User: The binder covers a mostly helical patch, with adjoining loops, on a phosphopantetheine-binding protein from Streptomyces.

The target is: MTALVKEISELWGEYLDGCEVGADDDFFALGGNSLIGIRIIDRVTRDYGVELSVRDFYLAQTPARVAELIEQGRAQR

The starting antibody Fv is: VH: DVQLQQSGAELVRPGASVKLSCKASGYTFTIYIFHWVKQTPVHGLEWIGAINPSLDREAYSQKFKGKATKTADKSSSTAYMELRSLTSEDSAVYYCTITNVDTFTAKYWGQGTLVTVSS VL: DIVMTQSPKSMSMSVGERVTLSCKASENIYSYLSWYQQKPEQSPKLLIYGASNRYTGVPDRFTGSGSATDFTLTLSSVQAEDLADYYCGQGIMLLLTFGAGTKLELK

Backbone model:
């Protein structure tokens, strides 16, 4: 698990009542909702400088996949 | 174009359950999310919940948790909603609509199903 | 929960008048706001998506604007066929929340 994947998993836990979140846990299966999703997208922009689209976040599902999107966004700058 | 065909009107007694259906047809290139929406003169359009059978995802409005249960059949492109423990407050027109992941906008609507709960 | 607040509740006007409808979101929804028209005994129909994009076949007299929390729908010149209820709605992922609607009537 990369440091970024761990950071994103912890971020999700902050919004999901402190539940322990694994790298491959599905956001919606853990009780995530659209409002929480928007807030996470905003947080990723502030913390990592990458603007995730709502579509890409919705399709990514997991901290590992979101971390990949963040890394891809940084590499393409 | 996508067309949504809903099941026919229902006249039911208090305490009963009813299962509504919404069949999607037409050509599509995208992932669709089915939504159920209640309409009354007092409250207007109220979102009940959503189901995405392609990604096995669902959500309910907090107001309708415990009242409504949604299912879908991918092979027939049909969404279902069961309303249980019916009261007069459940009398309404119920719409299905679909959104996609590109815009999350309700472009296509069913014709609506009238549910009347009477004693 | 995102609450969508529409104003006014109803509006009476003459053909040819300019009308502006308001929709406010309780949280930042960026531009994920749509406008719907519903005529008597019909299903809702999409007018505007993404706050400002007219859907296919929607007349130019309908204009959407706004972002974040404050949105408007403007009819530059109301026609008799525009008599309907108008709803704003936000859609993001699995959520689809509507305002209470604005009834547009002709004098």
């Amino acid at each position: 698990m990369t440091a970024l994947v761990k950071e994103i998993s912890e971020l999700w836990g902050e919004y999901l009542d402190g539940c322990e979140v694994g790298a491959d846990d599905d956001f919606f299966a853990l009780g995530g909702n659209s409002l929480i999703g928007i807030r996470i997208i905003d947080r990723v922009t502030r913390d990592y400088g990458v603007e995730l689209s709502v579509r890409d976040f919705y399709l990514a599902q997991t901290p590992a996949r979101v971390a990949e999107l963040i890394e891809q966004g940084r590499a393409q700058r | 174009d996508v067309q949504l065909q809903q099941s026919g009107a229902e006249l039911v007694r208090p305490g009963a359950s009813v299962k509504l259906s919404c069949k999607a047809s037409g050509y599509t290139f995208t992932i669709y999310i089915f939504h159920w929406v209640k309409q009354t003169p007092v409250h207007g359009l109220e979102w009940i919940g959503a189901i995405n059978p392609s990604l096995d995802r669902e959500a309910y409005s907090q107001k309708f948790k415990g009242k409504a249960t949604k299912t879908a059949d991918k092979s027939s492109s049909t969404a279902y909603m069961e309303l249980r423990s019916l009261t007069s407050e459940d009398s309404a027109v119920y719409y299905c609509t679909i959104t996609n992941v590109d815009t999350f906008t309700a472009k296509y609507w069913g014709q609506g199903t009238l549910v009347t709960v009477s004693s | 929960d995102i609450v969508m607040t529409q104003s006014p509740k109803s509006m009476s006007m003459s053909v040819g008048e300019r009308v502006t409808l308001s929709c406010k979101a309780s949280e930042n929804i960026y531009s994920y706001l749509s406008w719907y028209q519903q005529k008597p005994e019909q299903s809702p129909k999409l007018l505007i998506y993404g706050a400002s994009n007219r859907y296919t076949g929607v007349p130019d007299r309908f204009t959407g604007s706004g972002s974040a929390t404050d949105f408007t729908l403007t009819l530059s010149s109301v026609q008799a066929e525009d008599l309907a209820d108008y709803y704003c709605g936000q859609g993001i992922m699995l959520l689809l929340t509507f305002g209470a609607g604005t009834k547009l009537e002709l004098k």

Advisor: Every structure and binding effect here is computed, not measured. Numbering runs sequentially along each chain. Antibody residues are marked heavy or light, and all others are the target's.

User: Heavy Arg57 pairs with Asp26 and touches Phe28, Tyr58 and Gln61. Heavy Asp102 pairs with Arg55, light Glu27 with Arg39, and light Leu95 meets Ser34. Does heavy R57K/D102P with light E27D/L95I disrupt association?

Advisor: Yes, severely, in the prediction. No reliable pose emerges, though proline at least cannot keep the Arg55 salt bridge.

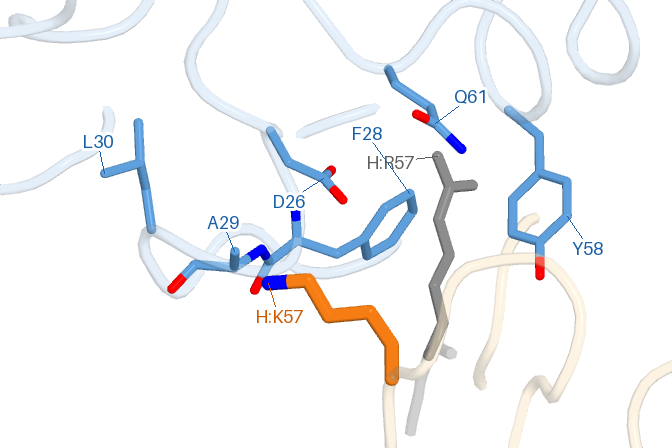
Heavy R57K, laid onto the earlier pose near Asp26, Phe28 and Tyr58, with old side chains gray, new ones orange and target residues blue. Dashes in these pictures mark polar contacts in a single prediction; the description keeps to bonds found in a majority of the models.

User: Heavy Ile31 grazes Leu59, and heavy Val101 touches Arg55 and Tyr58. Light Tyr30 hydrogen-bonds to Asp42, and light Tyr32 touches Val54. True or false: heavy I31M/V101T with light Y30R/Y32W changes binding very little.

Advisor: False; predicted binding deteriorates. Arginine pairs with Asp42 and methionine packs against Leu59, but lost heavy Arg57 packing on Tyr58 and a lost light Leu94 bond to Ser34 may outweigh them.

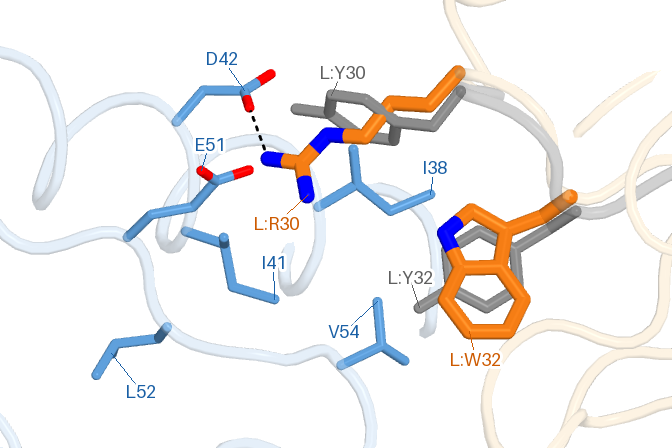
Light Y30R/Y32W near Asp42 and Val54.

User: Heavy Ile33 rests on Tyr58, and light Met93 nestles among Phe28, Ser34, Gly37, Val54, Phe57 and Tyr58. Would heavy I33L/R57M with light E27A/M93L, which also replaces two salt-bridging residues, beat the current lead?

Advisor: Probably not; it is predicted to fall far short. Both leucines keep their contacts, but the Asp26 and Arg39 bridges and several hydrogen bonds disappear, suggesting that packing alone is insufficient.

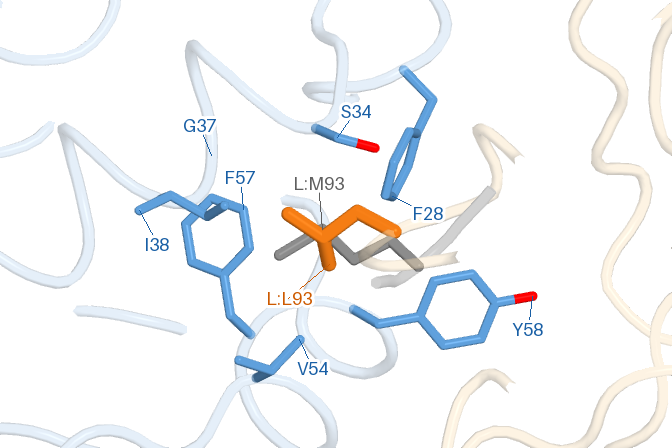
Light M93L among Phe28, Val54, Phe57 and Tyr58.

User: Suppose heavy R57H and light M93Y replace the Asp26 partner and that nestled methionine. Is that an upgrade?

Advisor: No, a large predicted downgrade, with no dependable pose. Histidine is shorter and mostly neutral, and tyrosine may crowd the pocket.

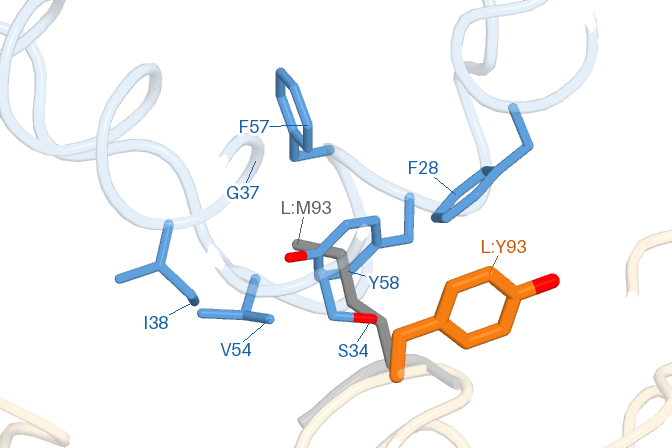
Light M93Y near Phe28, Val54 and Phe57.

User: Heavy Ile31 brushes Leu59, and light Asn28 brushes Ile38. Light Ile92 covers Ile38 and Val54, and light Leu94 covers Phe28 and Tyr58. Does heavy I31A with light N28P/I92Q/L94S disrupt association?

Advisor: Yes, predicted association suffers badly, and the pose is uncertain. Polar side chains plausibly suit this greasy surface poorly.

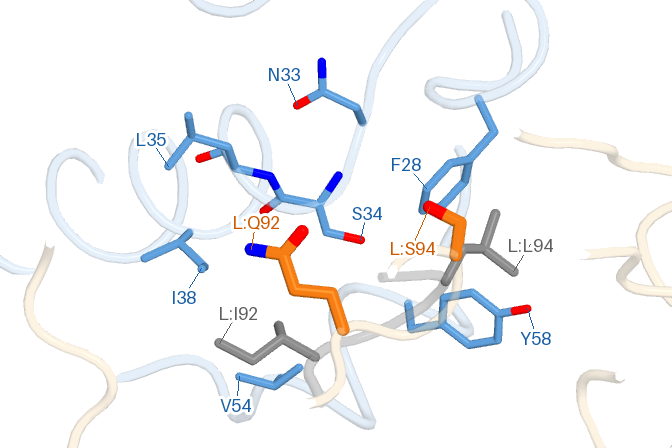
Light I92Q/L94S, laid onto the earlier pose near Phe28, Ser34 and Ile38.

User: Heavy Asn52 hydrogen-bonds to Tyr58, and light Met93 fills its pocket. True or false: heavy N52V with light M93F changes little.

Advisor: False; modelled binding deteriorates sharply, without a trustworthy pose. Valine cannot make that bond, and a rigid ring may not fit where flexible methionine does.

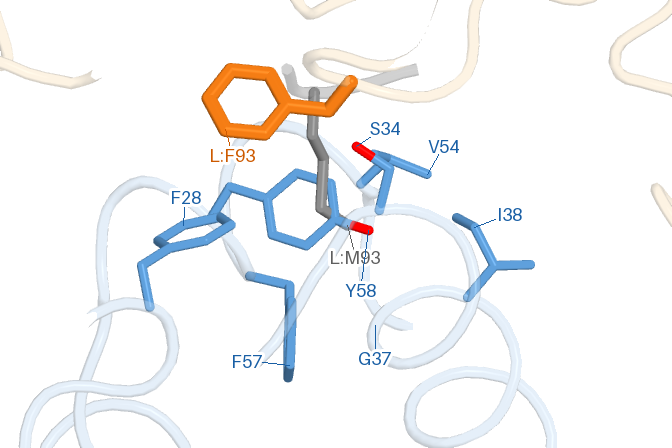
Light M93F near Phe28, Val54 and Phe57.

User: Would heavy I31V with light Y30K, altering the Leu59 graze and the Asp42 hydrogen bond, beat the current lead?

Advisor: Most likely, yes, by the prediction, and both substitutions carry forward. Valine makes no steady contact, while lysine forms a salt bridge with Asp42. That bridge may explain the gain, despite light Leu94 losing its Ser34 bond.

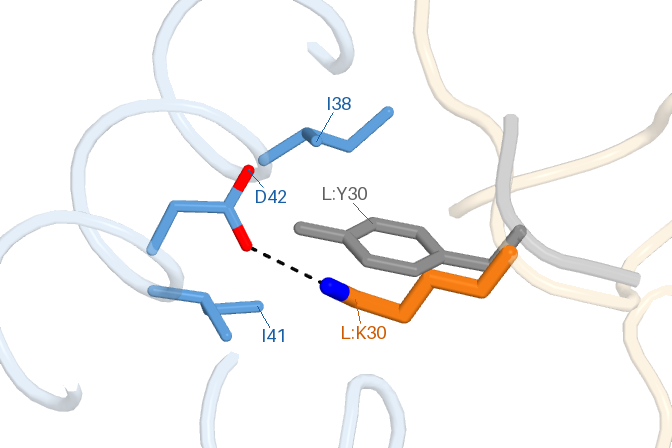
Light Y30K near Ile38 and Asp42.

User: Heavy Ala106 has no steady contact, and light Lys30 now pairs with Asp42. Is heavy A106P with light K30R an upgrade?

Advisor: No, a computed downgrade. Arginine keeps the bridge and proline stays off the target, so the contacts leave this unexplained.

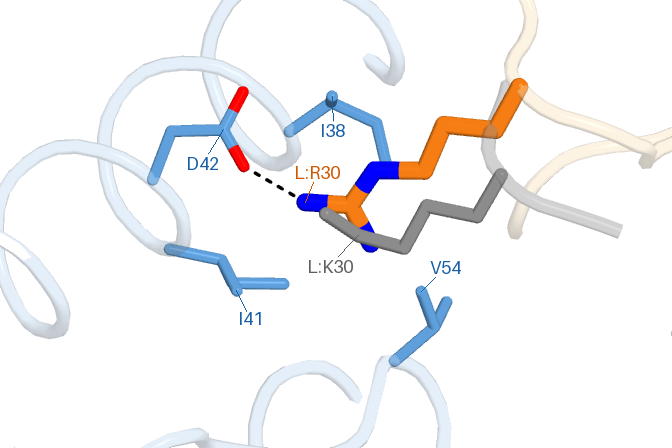
Light K30R near Ile38, Asp42 and Val54.

User: Heavy Val101 touches Arg55, Tyr58 and Leu59, and heavy Asp102 pairs with Arg55. Does heavy V101Q/D102E disrupt association?

Advisor: Yes, predicted association weakens. Glutamate keeps the bridge, but glutamine touches only Tyr58, and heavy Arg57 stops packing on that ring. Reduced packing is the likely cost.

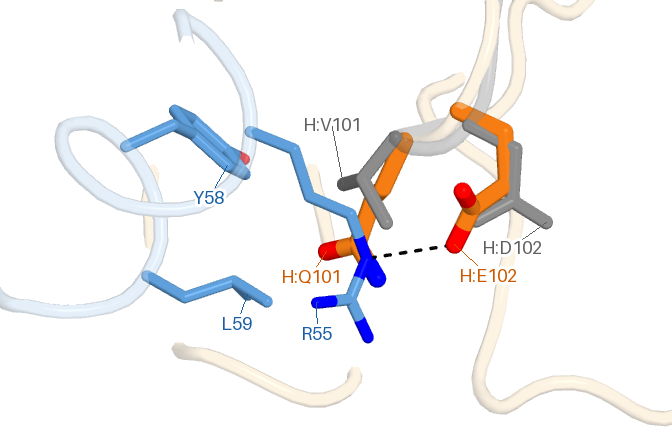
Heavy V101Q/D102E near Arg55, Tyr58 and Leu59.

User: Heavy Val101 and light Leu94 both touch Tyr58, the latter also Phe28. True or false: heavy V101I with light L94P changes little.

Advisor: False; predicted binding falls steeply, and no convincing pose appears. Proline may distort the light-chain loop, although isoleucine could contribute.

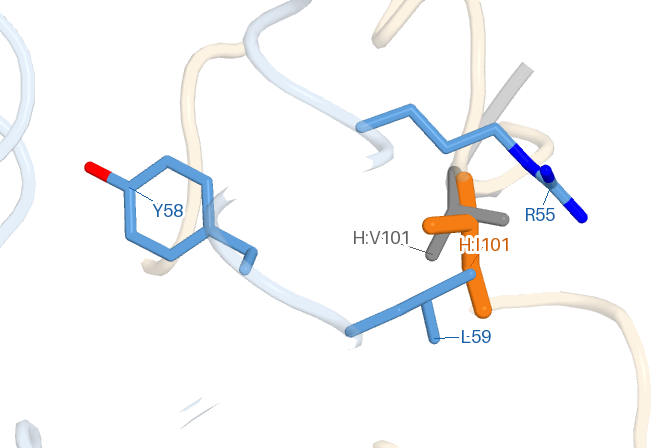
Heavy V101I near Arg55, Tyr58 and Leu59.

User: Heavy Asn52 bonds to Tyr58, heavy Ala106 and Lys107 lack steady contacts, and light Lys30 pairs with Asp42. Would heavy N52D/A106P/K107F with light K30Y beat the current lead?

Advisor: Probably not; they are predicted to be even, so the lead stays. Aspartate keeps the Tyr58 bond. Tyrosine trades the bridge for an Asp42 hydrogen bond and Val54 packing, perhaps a fair exchange.

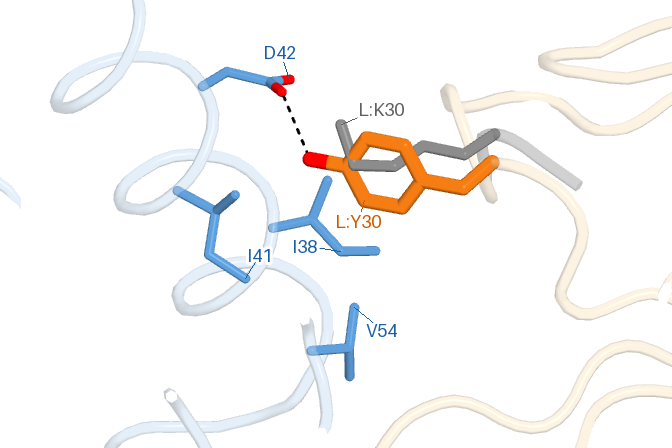
Light K30Y near Asp42 and Val54.

User: Suppose heavy R57L and light K30Y replace the partners of Asp26 and Asp42. Is that an upgrade?

Advisor: No, a major predicted downgrade. Tyrosine still bonds to Asp42. Leucine touches Phe28 and Tyr58 but loses the Asp26 bridge, the Gln61 contact and the bond to Tyr58's backbone, making it the likelier cause.

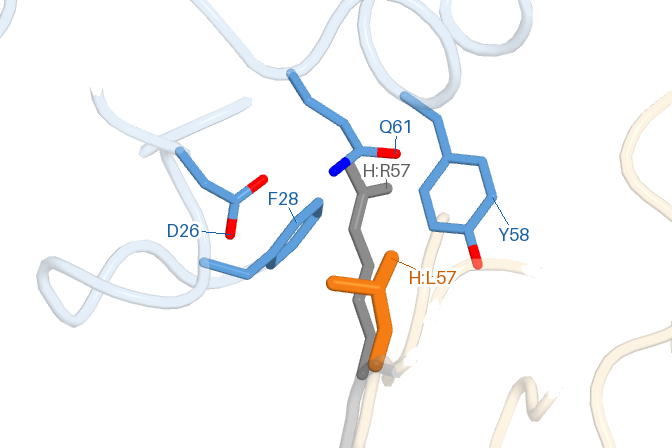
Heavy R57L near Asp26, Phe28, Tyr58 and Gln61.

User: Heavy Ile33 touches Tyr58, and heavy Phe104 spans Val54, Arg55 and Tyr58. Does heavy I33L/F104Y disrupt association?

Advisor: Yes, greatly, as modelled. Leucine only skims Tyr58, and tyrosine retains just Val54. Looser packing around Tyr58 probably matters.

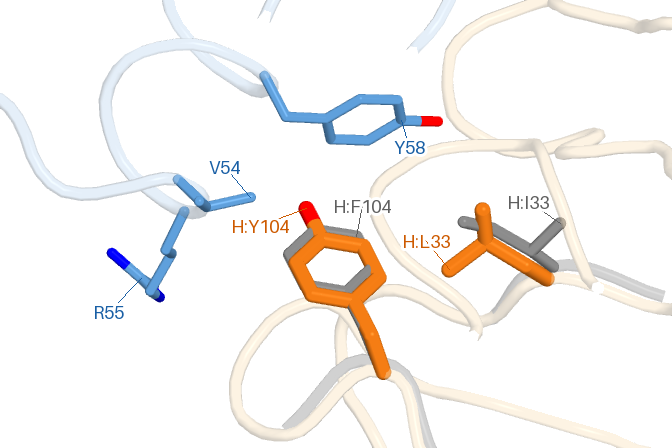
Heavy I33L/F104Y near Val54, Arg55 and Tyr58.

User: Heavy Asn52 bonds to Tyr58, and light Leu95 bonds to Ser34 through its backbone. True or false: heavy N52G with light L95I changes little.

Advisor: False; predicted binding deteriorates. Isoleucine preserves the Ser34 contacts, so suspicion falls on glycine, which gives up the Tyr58 bond. Heavy Val101 also loses Leu59.

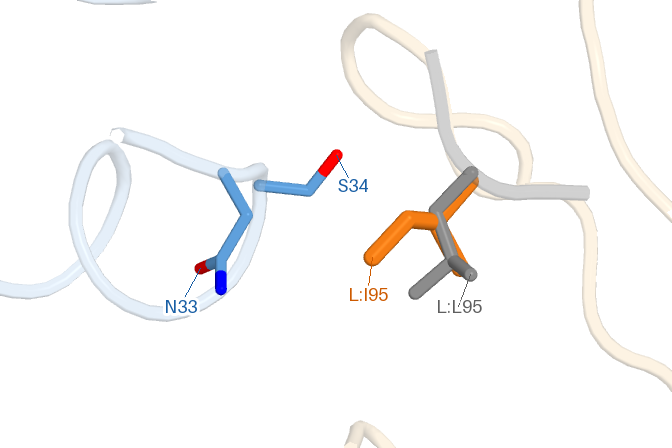
Light L95I near Asn33 and Ser34.

User: Heavy Leu55 lies against Tyr58, and light Tyr32 against Val54. Would heavy L55K with light Y32F beat the current lead?

Advisor: Probably not; it is expected to fall short. Phenylalanine keeps Val54, but lysine loses contact and heavy Arg57 releases Tyr58. Leucine may help organize that corner.

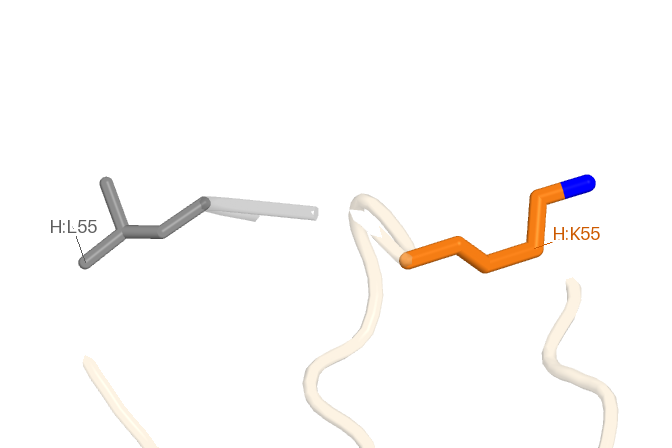
Heavy L55K, with the old binder laid onto the new pose and no target residue close enough to draw.

User: Suppose heavy D102E/F104W replaces the Arg55 partner and the ring spanning Val54, Arg55 and Tyr58. Is that an upgrade?

Advisor: Yes, a predicted upgrade, and this candidate becomes the current lead. Both residues keep their partners. Tryptophan's broader ring may pack more fully, or glutamate may reach more comfortably.

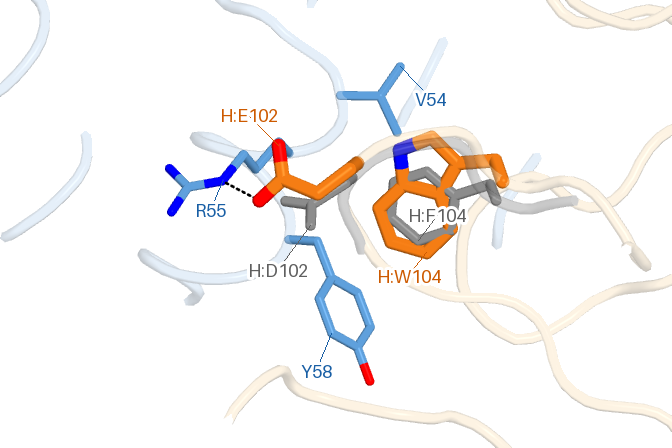
Heavy D102E/F104W near Val54, Arg55 and Tyr58.

User: Heavy Asn52 bonds to Tyr58, heavy Ser54 and Asn100 lack steady contacts, and light Lys30 pairs with Asp42. Does heavy N52D/S54E/N100D with light K30Y disrupt association?

Advisor: No, predicted association is promoted, and all four carry forward. Aspartate keeps the Tyr58 bond, and tyrosine bonds to Asp42 while covering Ile38 and Val54, though heavy Trp104 loses Arg55. Heavy Glu54 and Asp100 make no steady contact, but the added negative charge might complement the target's arginines from a distance.

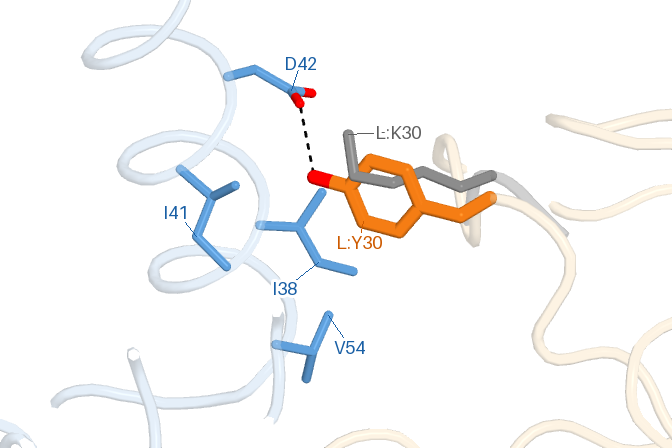
Light K30Y near Ile38, Asp42 and Val54.

User: Heavy Val101 touches Arg55 and Tyr58, and light Tyr32 touches Val54. True or false: heavy V101L with light Y32L changes little.

Advisor: False; computed binding deteriorates. Heavy Leu101 adds Leu59 and light Leu32 keeps Val54, but light Tyr30 loses Val54. The ring at light 32 may support its neighbor.

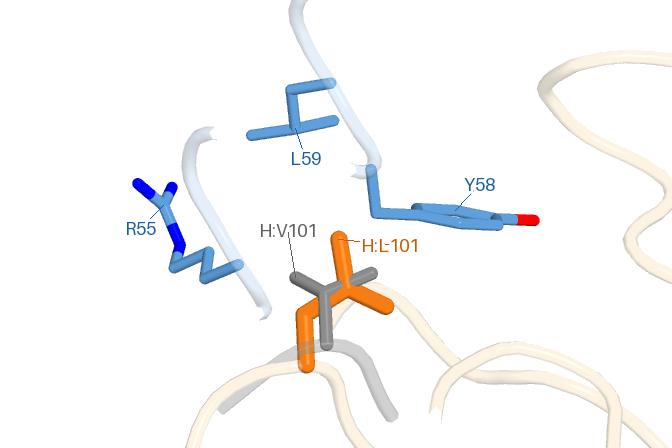
Heavy V101L near Arg55, Tyr58 and Leu59.

User: Which design comes out best, and what does this target want?

Advisor: The best carries heavy I31V/N52D/S54E/N100D/D102E/F104W, with the light chain back at its starting sequence. It is predicted to bind far better than the start, with a confidently modelled interface.

Its sequence is: VH: DVQLQQSGAELVRPGASVKLSCKASGYTFTVYIFHWVKQTPVHGLEWIGAIDPELDREAYSQKFKGKATKTADKSSSTAYMELRSLTSEDSAVYYCTITDVETWTAKYWGQGTLVTVSS VL: DIVMTQSPKSMSMSVGERVTLSCKASENIYSYLSWYQQKPEQSPKLLIYGASNRYTGVPDRFTGSGSATDFTLTLSSVQAEDLADYYCGQGIMLLLTFGAGTKLELK

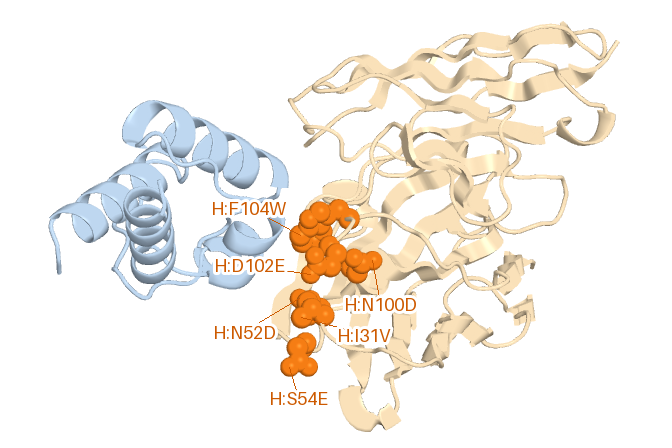
The whole final complex, with the target pale blue, the binder pale orange and side chains that differ from the start as orange spheres.

Advisor: Substitutions always come in groups, so individual preferences are inferences. The predictions favor surrounding Tyr58 with nonpolar heavy Ile33, Leu55, Val101 and Trp104, plus asparagine or aspartate at heavy 52 for a hydrogen bond. They favor flexible light Met93 in the pocket, flanked by nonpolar light Ile92 and Leu94.

Around that core, they favor heavy Arg57 for Asp26, an acid at heavy 102 for Arg55, light Glu27 for Arg39, and tyrosine or lysine at light 30 for Asp42. They weigh against replacing heavy Arg57, putting rings at light 93, arginine at light 30 or proline at contact positions, and making the hydrophobic contacts polar.